The target is a bacterial transcription factor zinc-finger domain-containing protein.

Target sequence: MDCPRCTDEMNLLEGEDISLQRCAECSGIFIDPGDLNRLLLRNGLLVLDRMGGRANIEEIAVACPECSVDLTVIEGNDKSGLRYETCESCGGIWLDLPEADADDLDSIEAAIVEHFREFKG

Starting antibody Fv, with heavy and light chains each numbered sequentially: VH: EVQLVESGGGLVQPGGSLRLSCAASGYTIDDYIINWVRQAPGKGLEWVGDIFTPNGETNYNQNFKDRFTISRDKSKNTAYLQMNSLRAEDTAVYYCAREEYDTYTDGINFYWGQGTLVTVSS VL: DIQMTQSPSSLSASVGDRVTITCRASESIYFIGKNRLNWFQQKPGKAPKLLIYSASNLQSGVPSRFSGSGSGTDFTLTISSLQPEDFATYYCHQSLGRPVAFGQGTKVEIK

Folding the sequences together gives this model.
């Protein structure tokens, strides 16, 4: 699948229970909601369904790399700017994680967990 | 298979206290929500509160927040409902319900105990 | 807080009848692609049992005569051909917000 920001092909990274797509150019991540919820639960965090947050429909979002519909921005209630984007069609989750190592799935998973550990719904 | 058994119910005088237990058995995952739900005789279901077992975060129906406390002991796979300053209107069957999200099927499971009767009467 | 209102509070029906129970939320309970609405069945002296989750998904082992529909604030449980074992009280339940809320229940009785 192609990155909605860079148009470059995204890289599939596969683990035992989890797979995700990563853009080498912008470091964006696209992950299936089931895989993300498994990662969250293993780390003692609530699944997305129960985590809370607010839709911000005024935010300009990129297109879903799978469905090509515009993603919906979900924000926490604090002012830190912590957020994720989700596809109303497939449920896929987009994250911007520029500090994770590009090809190390364990590093990317740790960055995802830390992102949601700080999210306030 | 997950099984839940409530215990600790009984007869108590107004102003008294009781602690209910909800013990889970069977091989289970660690990440779930335990709900406490009560049902007064002839009445509907009323949510009391819940606890997210990995981190112990609790939520309460505001009607009970100052009198009821939910806790858990992860080592015993048990949740507790501490009830203080009990009143006649607290007379009910108290259920615990284990709420799980199945990340592979996107489904929700609810496992209910059999309930334990609390009677508040002189 | 999200209020859940069921209708009717009770009904009488015969075996074979089509039964419809409605549930209204005081605000939308649709969030991230799902309606956060469940239906439970409770028989006298027994704990509740999950019938339908996410408004329309039939729980494993529940007969196909049960179905759920609706979206946002207005939801319906339908029993297409009532059987003797279906005489019970039915509750809708929202799991989106805190506090969690049940409808007041609908008792289905033999006519």
């Amino acid at each position: 699948m192609d990155c909605p920001r860079c148009t470059d092909e995204m890289n599939l990274l596969e683990g035992e229970d989890i797979s995700l797509q990563r853009c080498a150019e912008c470091s964006g991540i696209f992950i299936d909601p089931g895989d993300l919820n498994r990662l969250l639960l293993r780390n003692g965090l609530l699944v997305l369904d129960r985590m809370g947050g607010r839709a911000n429909i005024e935010e300009i979002a990129v297109a879903c790399p799978e469905c090509s519909v515009d993603l919906t921005v979900i924000e926490g209630n604090d002012k830190s700017g912590l957020r994720y984007e989700t596809c109303e069609s497939c449920g896929g989750i987009w994250l911007d994680l520029p500090e994770a190592d590009a090809d190390d799935l364990d590093s990317i998973e740790a960055a995802i967990v830390e992102h949601f550990r700080e999210f306030k719904g | 298979e997950v099984q839940l058994v409530e215990s600790g119910g009984g007869l108590v005088q107004p102003g008294g206290s009781l602690r209910l237990s909800c013990a889970a058995s069977g091989y289970t995952i660690d990440d779930y929500i335990i709900n406490w739900v009560r049902q007064a005789p002839g009445k509907g279901l009323e949510w009391v509160g819940d606890i997210f077992t990995p981190n112990g975060e609790t939520n309460y129906n505001q009607n009970f927040k100052d009198r009821f406390t939910i806790s858990r002991d992860k080592s015993k796979n048990t949740a507790y409902l501490q009830m203080n300053s009990l009143r006649a209107e607290d007379t009910a069957v108290y259920y615990c319900a284990r709420e799980e999200y199945d990340t592979y099927t996107d489904g929700i499971n609810f496992y209910w105990g059999q309930g334990t009767l609390v009677t508040v009467s002189s | 807080d999200i209020q859940m209102t069921q209708s009717p509070s009770s009904l009488s029906a015969s075996v074979g009848d089509r039964v419809t129970i409605t549930c209204r939320a005081s605000e939308s309970i649709y969030f991230i692609g799902k309606n956060r609405l469940n239906w439970f069945q409770q028989k006298p002296g027994k704990a509740p049992k999950l019938l339908i989750y996410s408004a329309s998904n039939l729980q494993s082992g529940v007969p196909s005569r049960f179905s759920g529909s609706g979206s946002g604030t207005d939801f319906t449980l339908t029993i297409s051909s009532l059987q003797p074992e279906d005489f019970a009280t039915y509750y809708c339940h929202q799991s989106l917000g805190r506090p969690v809320a049940f409808g007041q229940g609908t008792k289905v009785e033999i006519k």

All structures and mutation effects described here come from computational prediction, not measurement.

Q: In the starting design, light Ile32 (CDR-L1) grazes target Tyr84 and Thr86, while light Pro99 (CDR-L3) has no lasting target contact. How does light I32F + light P99L fare?

A: The candidate ranks far higher and becomes the parent. Phe32 rests against target Leu48, Asp49, Tyr84, Thr86 and Ile93, a largely hydrophobic patch that plausibly suits a ring. Leu99 makes no lasting contact, but the nearby light Gly97 backbone gains hydrogen bonds to target Asp49 and Arg50, and light Arg98 no longer crowds the like-charged Arg50. Neither mutation can be credited alone.

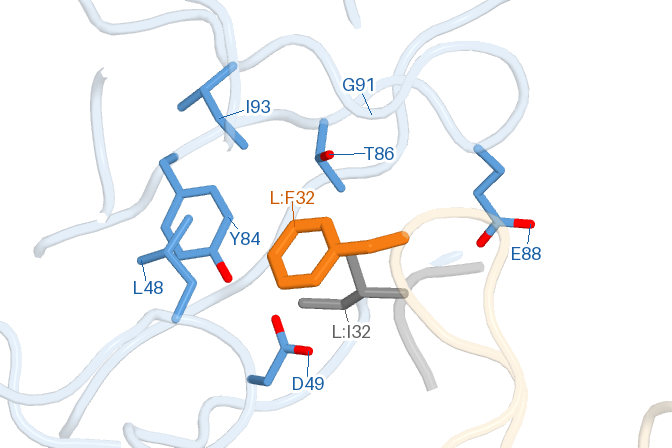
Light I32F is shown near target Leu48, Asp49, Tyr84, Thr86 and Ile93, with the old side chain gray, the new one orange and target residues blue. Only one of the repeated predictions is pictured each time, with dashes for its possible hydrogen bonds; the discussion ignores those that don't recur across predictions.

Q: Heavy Asp31 (CDR-H1) brushes target Leu41. What does heavy D31G do?

A: It is predicted to be beneficial and is carried into the parent. Gly31 has no consistent target contact, while the light Ser95 backbone gains a hydrogen bond to target Arg50. Removing a charge beside a hydrophobic leucine may explain the gain.

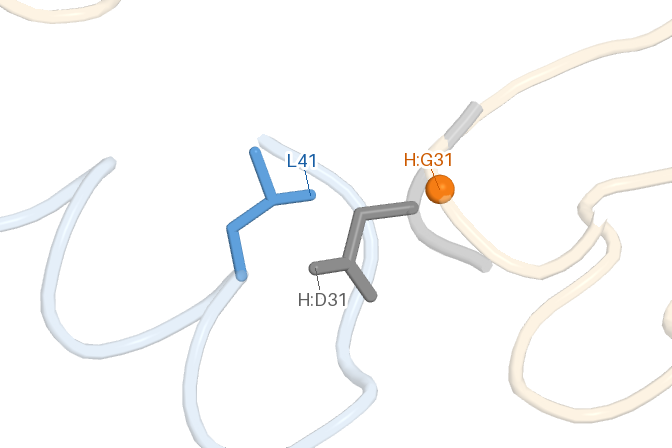
Heavy D31G is shown with target Leu41.

Q: Light Phe31 leans on target Ile74, and the light Gly97 backbone hydrogen-bonds to target Asp49 and Arg50. What about light F31L + light G97V?

A: The pair is computed to be unfavorable, so the parent stays. Leu31 loses Ile74, and Val97 keeps the bond to Asp49 but not Arg50. Leucine may lack reach, or valine may crowd the loop.

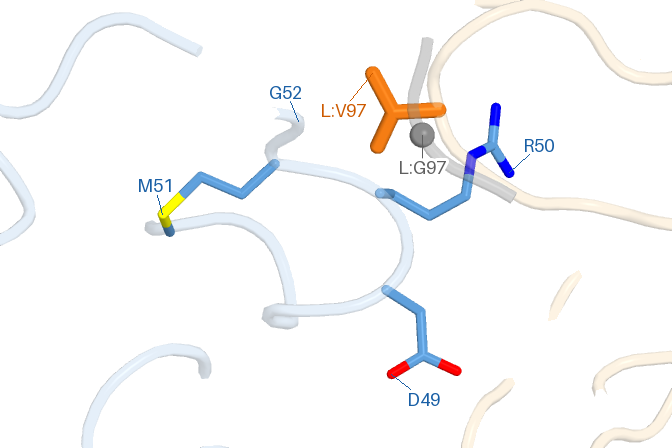
Light G97V is shown with target Asp49, Arg50, Met51 and Gly52.

Q: Light Arg98 makes glancing contact with target Arg50 and Met51. How does light R98G compare?

A: It ranks lower than the parent. Gly98 only skims Arg50, light Leu96 loses target Asp49, and heavy Tyr32 loses target Leu41 and Val47. Removing a positive charge near Arg50 might seem attractive, but glycine may loosen CDR-L3.

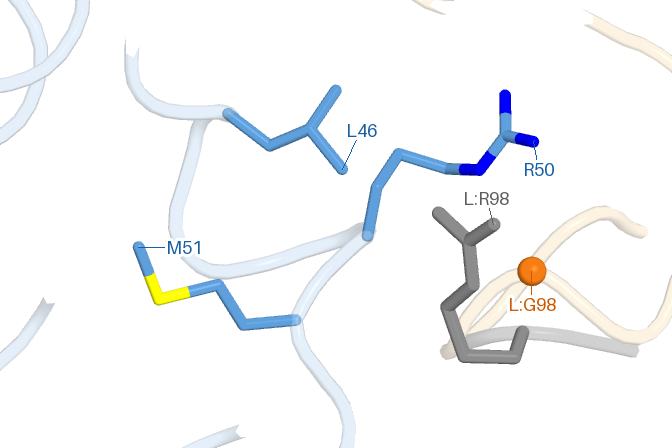
Light R98G is shown with target Leu46, Arg50 and Met51.

Q: Light Phe32 lies against target Leu48, Asp49, Tyr84, Thr86 and Ile93. What happens with the reversion light F32I?

A: It is predicted to be neutral, and the parent keeps phenylalanine. Ile32 settles against target Pro33, Leu48 and Gly91, while light Phe31 also reaches Leu48. Either hydrophobic residue seems to serve, so the ring's extra contacts may not explain the first candidate's gain.

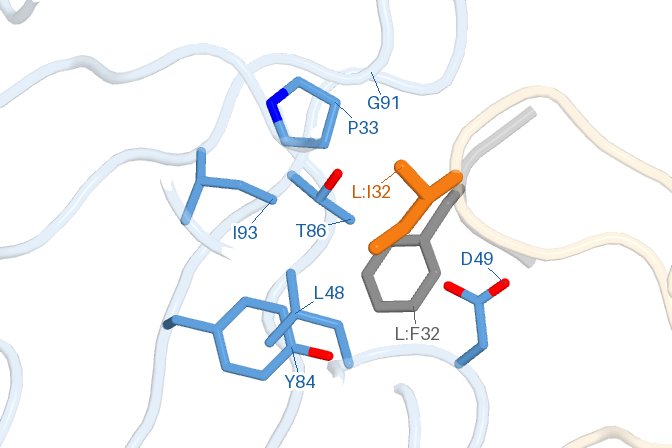
Light F32I is shown with target Pro33, Leu48, Tyr84, Gly91 and Ile93.

Q: Heavy Thr103 (CDR-H3) touches target Asn37 and Arg38, and its backbone hydrogen-bonds to Arg38. What is the effect of heavy T103F?

A: It is predicted to destabilize the complex and is dropped. Phe103 additionally reaches target Leu41, but the hydrogen bond disappears and heavy Tyr104 loses Arg38. The bulky ring probably displaces the loop from this helix.

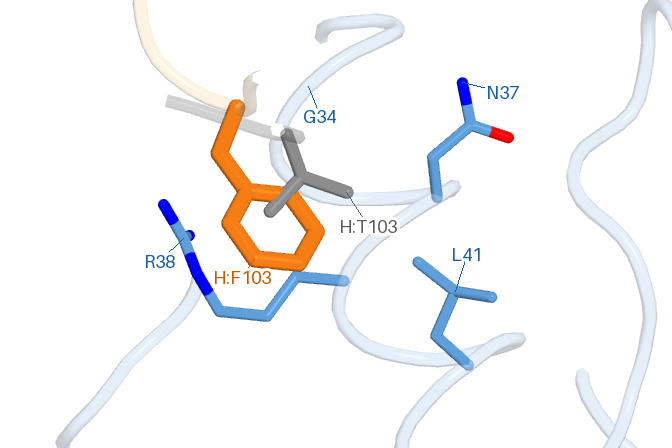
Heavy T103F is shown with target Asn37, Arg38 and Leu41.

Q: Heavy Glu99 (CDR-H3) forms a salt bridge with target Arg50, and light Gly33 grazes target Glu88. How does heavy E99D + light G33Y rank?

A: This candidate ranks lower, leaving the parent in place. Asp99 retains the salt bridge, and Tyr33 meets target Pro33, Glu88, Cys90 and Gly91, with a backbone hydrogen bond to Glu88. However, heavy Tyr32 and light Ser95 lose contacts. Either mutation could be responsible.

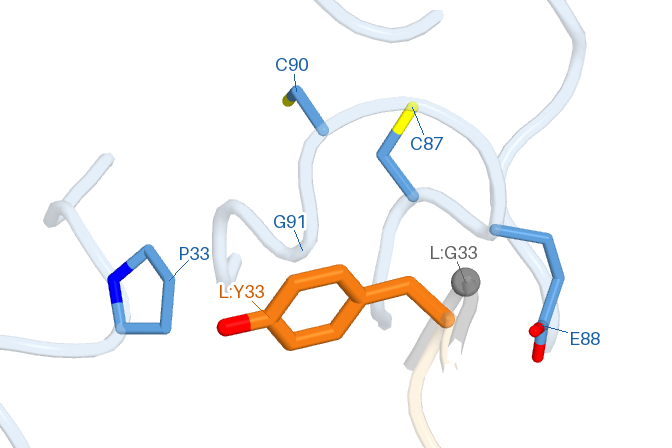
Light G33Y is shown with target Pro33, Glu88, Cys90 and Gly91.

Q: What does heavy E99D do alone, shortening the side chain that pairs with target Arg50?

A: The mutation is predicted to be harmful and is not kept. The salt bridge survives, but heavy Tyr32 again loses target Leu41 and Val47, and heavy Thr103 loses target Asn37. Reaching Arg50 with a shorter acid may pull neighboring residues out of position.

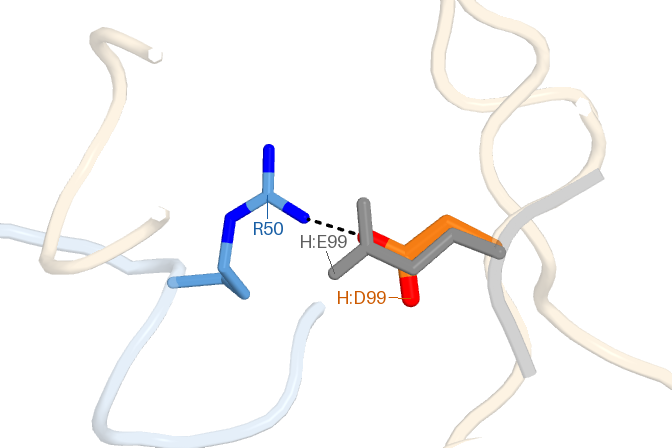
Heavy E99D is shown with target Arg50.

Q: Heavy Tyr104 hydrogen-bonds to target Asp17 and rests on target Arg38. How does heavy Y104H fare?

A: The computed effect is unfavorable, and tyrosine stays. His104 holds neither contact, probably because its smaller ring lacks the reach of tyrosine and its hydroxyl.

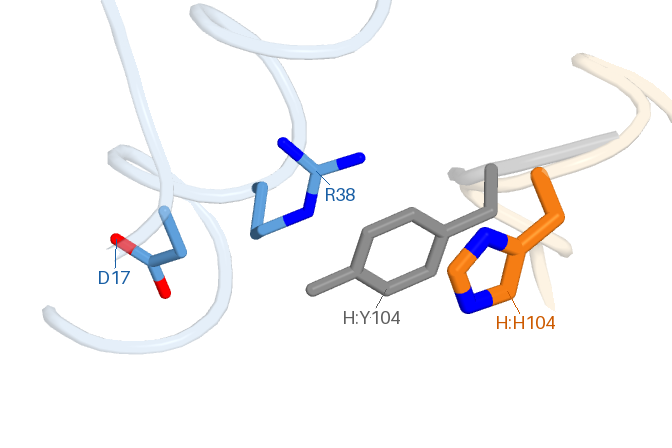
Heavy Y104H is shown with target Asp17 and Arg38.

Q: Light Val100 (CDR-L3) only skims target Arg50. What follows from light V100Q?

A: It ranks below the parent. Gln100 makes fuller contact with Arg50, but light Ser95 no longer lies against that arginine, and heavy Tyr32 loses its contacts. The longer side chain may disturb an already well-filled site.

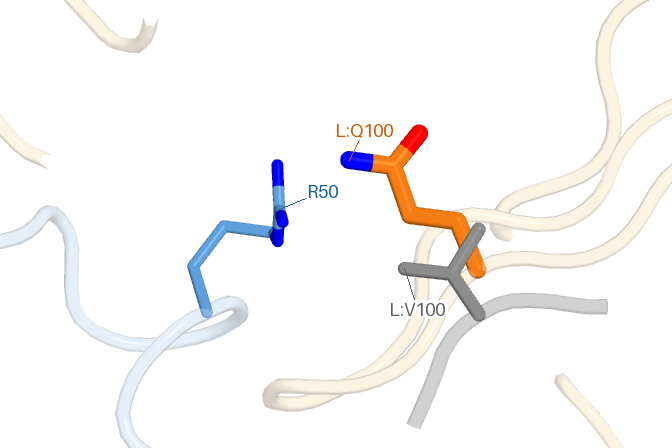
Light V100Q is shown with target Arg50.

Q: Heavy Tyr32 (CDR-H1) sits against target Leu41 and Val47. What does heavy Y32K do?

A: It is predicted to be deleterious and is discarded. Lys32 finds no stable partner, and heavy Phe52 also loses Leu41. A flexible, charged side chain is likely a poor substitute for a ring on this hydrophobic surface.

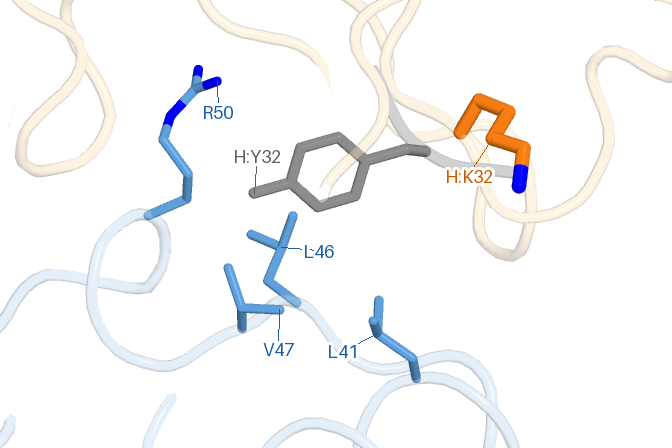
Heavy Y32K is shown with target Leu41, Leu46, Val47 and Arg50.

Q: Heavy Thr103 contacts target Asn37 and Arg38, while light Gly33 brushes target Glu88. How does heavy T103D + light G33H compare?

A: The parent stays, as the pair is predicted to destabilize the complex. Asp103 gains a salt bridge with Arg38, and His33 touches Glu88 and target Gly91. Yet position 103 loses Asn37 and its backbone hydrogen bond, and heavy Tyr104 loses Arg38. These losses resemble those with T103F and may outweigh the charge pair, though G33H could contribute.

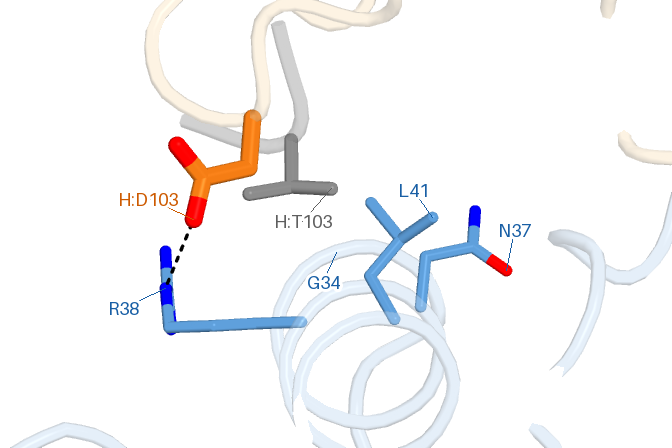
Heavy T103D is shown with target Asn37, Arg38 and Leu41.

Q: Heavy Tyr101 hydrogen-bonds to target Asn37 and touches target Val47, while the light Gly97 backbone holds target Asp49 and Arg50. What about heavy Y101D + light G97T?

A: The candidate ranks far lower and is set aside. The prediction gives no reliable binding arrangement, so contacts cannot explain the result. Losing the ring, crowding CDR-L3 or both could be the cause.

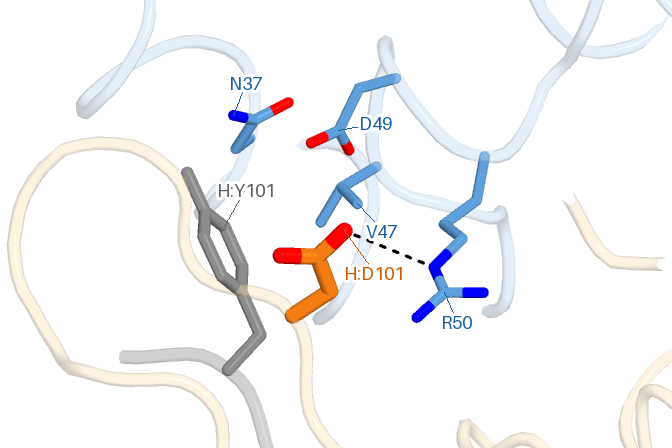
Heavy Y101D is shown with target Asn37, Val47, Asp49 and Arg50.

Q: Heavy Glu99 and the light Gly97 backbone both engage target Arg50, and Gly97 also bonds to target Asp49. What is the effect of heavy E99Q + light G97N?

A: It is predicted to be very harmful and is not adopted. The antibody sits differently on the target. Asn97 keeps the backbone bonds, but Gln99 offers Arg50 a hydrogen bond in place of a salt bridge. The lost charge is a plausible cause, although it is not tested alone.

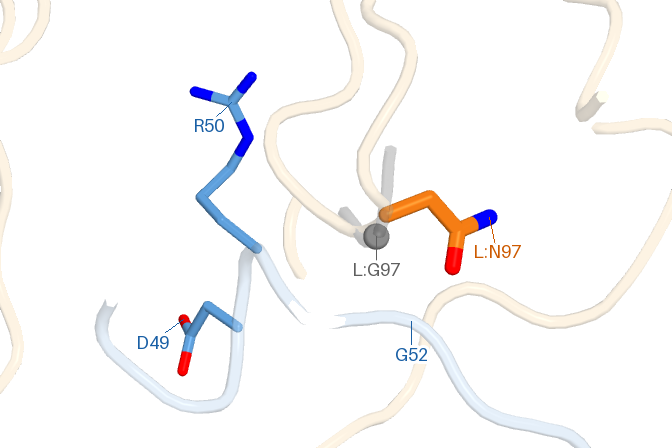
Light G97N is shown with target Asp49, Arg50 and Gly52.

The best design carries heavy D31G + light I32F + light P99L. It ranks far higher than the start, with a confidently predicted interface.

Final sequence: VH: EVQLVESGGGLVQPGGSLRLSCAASGYTIDGYIINWVRQAPGKGLEWVGDIFTPNGETNYNQNFKDRFTISRDKSKNTAYLQMNSLRAEDTAVYYCAREEYDTYTDGINFYWGQGTLVTVSS VL: DIQMTQSPSSLSASVGDRVTITCRASESIYFFGKNRLNWFQQKPGKAPKLLIYSASNLQSGVPSRFSGSGSGTDFTLTISSLQPEDFATYYCHQSLGRLVAFGQGTKVEIK

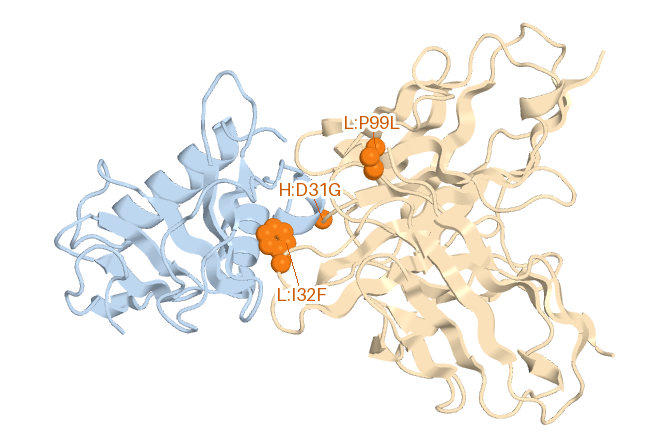
The whole final complex is shown with the target pale blue, the binder pale orange and the side chains that differ from the start as orange spheres.

The predictions favor a binder built around target Arg50, with salt bridges from heavy Asp50 and Glu99 and backbone hydrogen bonds from light Ser95 and Gly97. At heavy 99, glutamate is preferred to the shorter aspartate. Neighboring target Asp49 pairs with light Arg36 and the Gly97 backbone.

The hydrophobic surface from target Leu41 to Val47 is covered by heavy Tyr32, Ile33, Phe52 and Tyr101, and glycine is favored over aspartate at nearby heavy 31. Target Asn37, Arg38 and Asp17 are best served by compact heavy Thr103 and long-reaching heavy Tyr104. Around target Leu48, light 32 accepts phenylalanine or isoleucine.

The predictions discourage lysine at heavy 32, phenylalanine at heavy 103, histidine at heavy 104, glycine at light 98 and glutamine at light 100. Keeping light Gly33 and Gly97 also looks prudent, though they are only replaced alongside other mutations. New contacts are no guarantee of improvement, especially when they displace existing ones.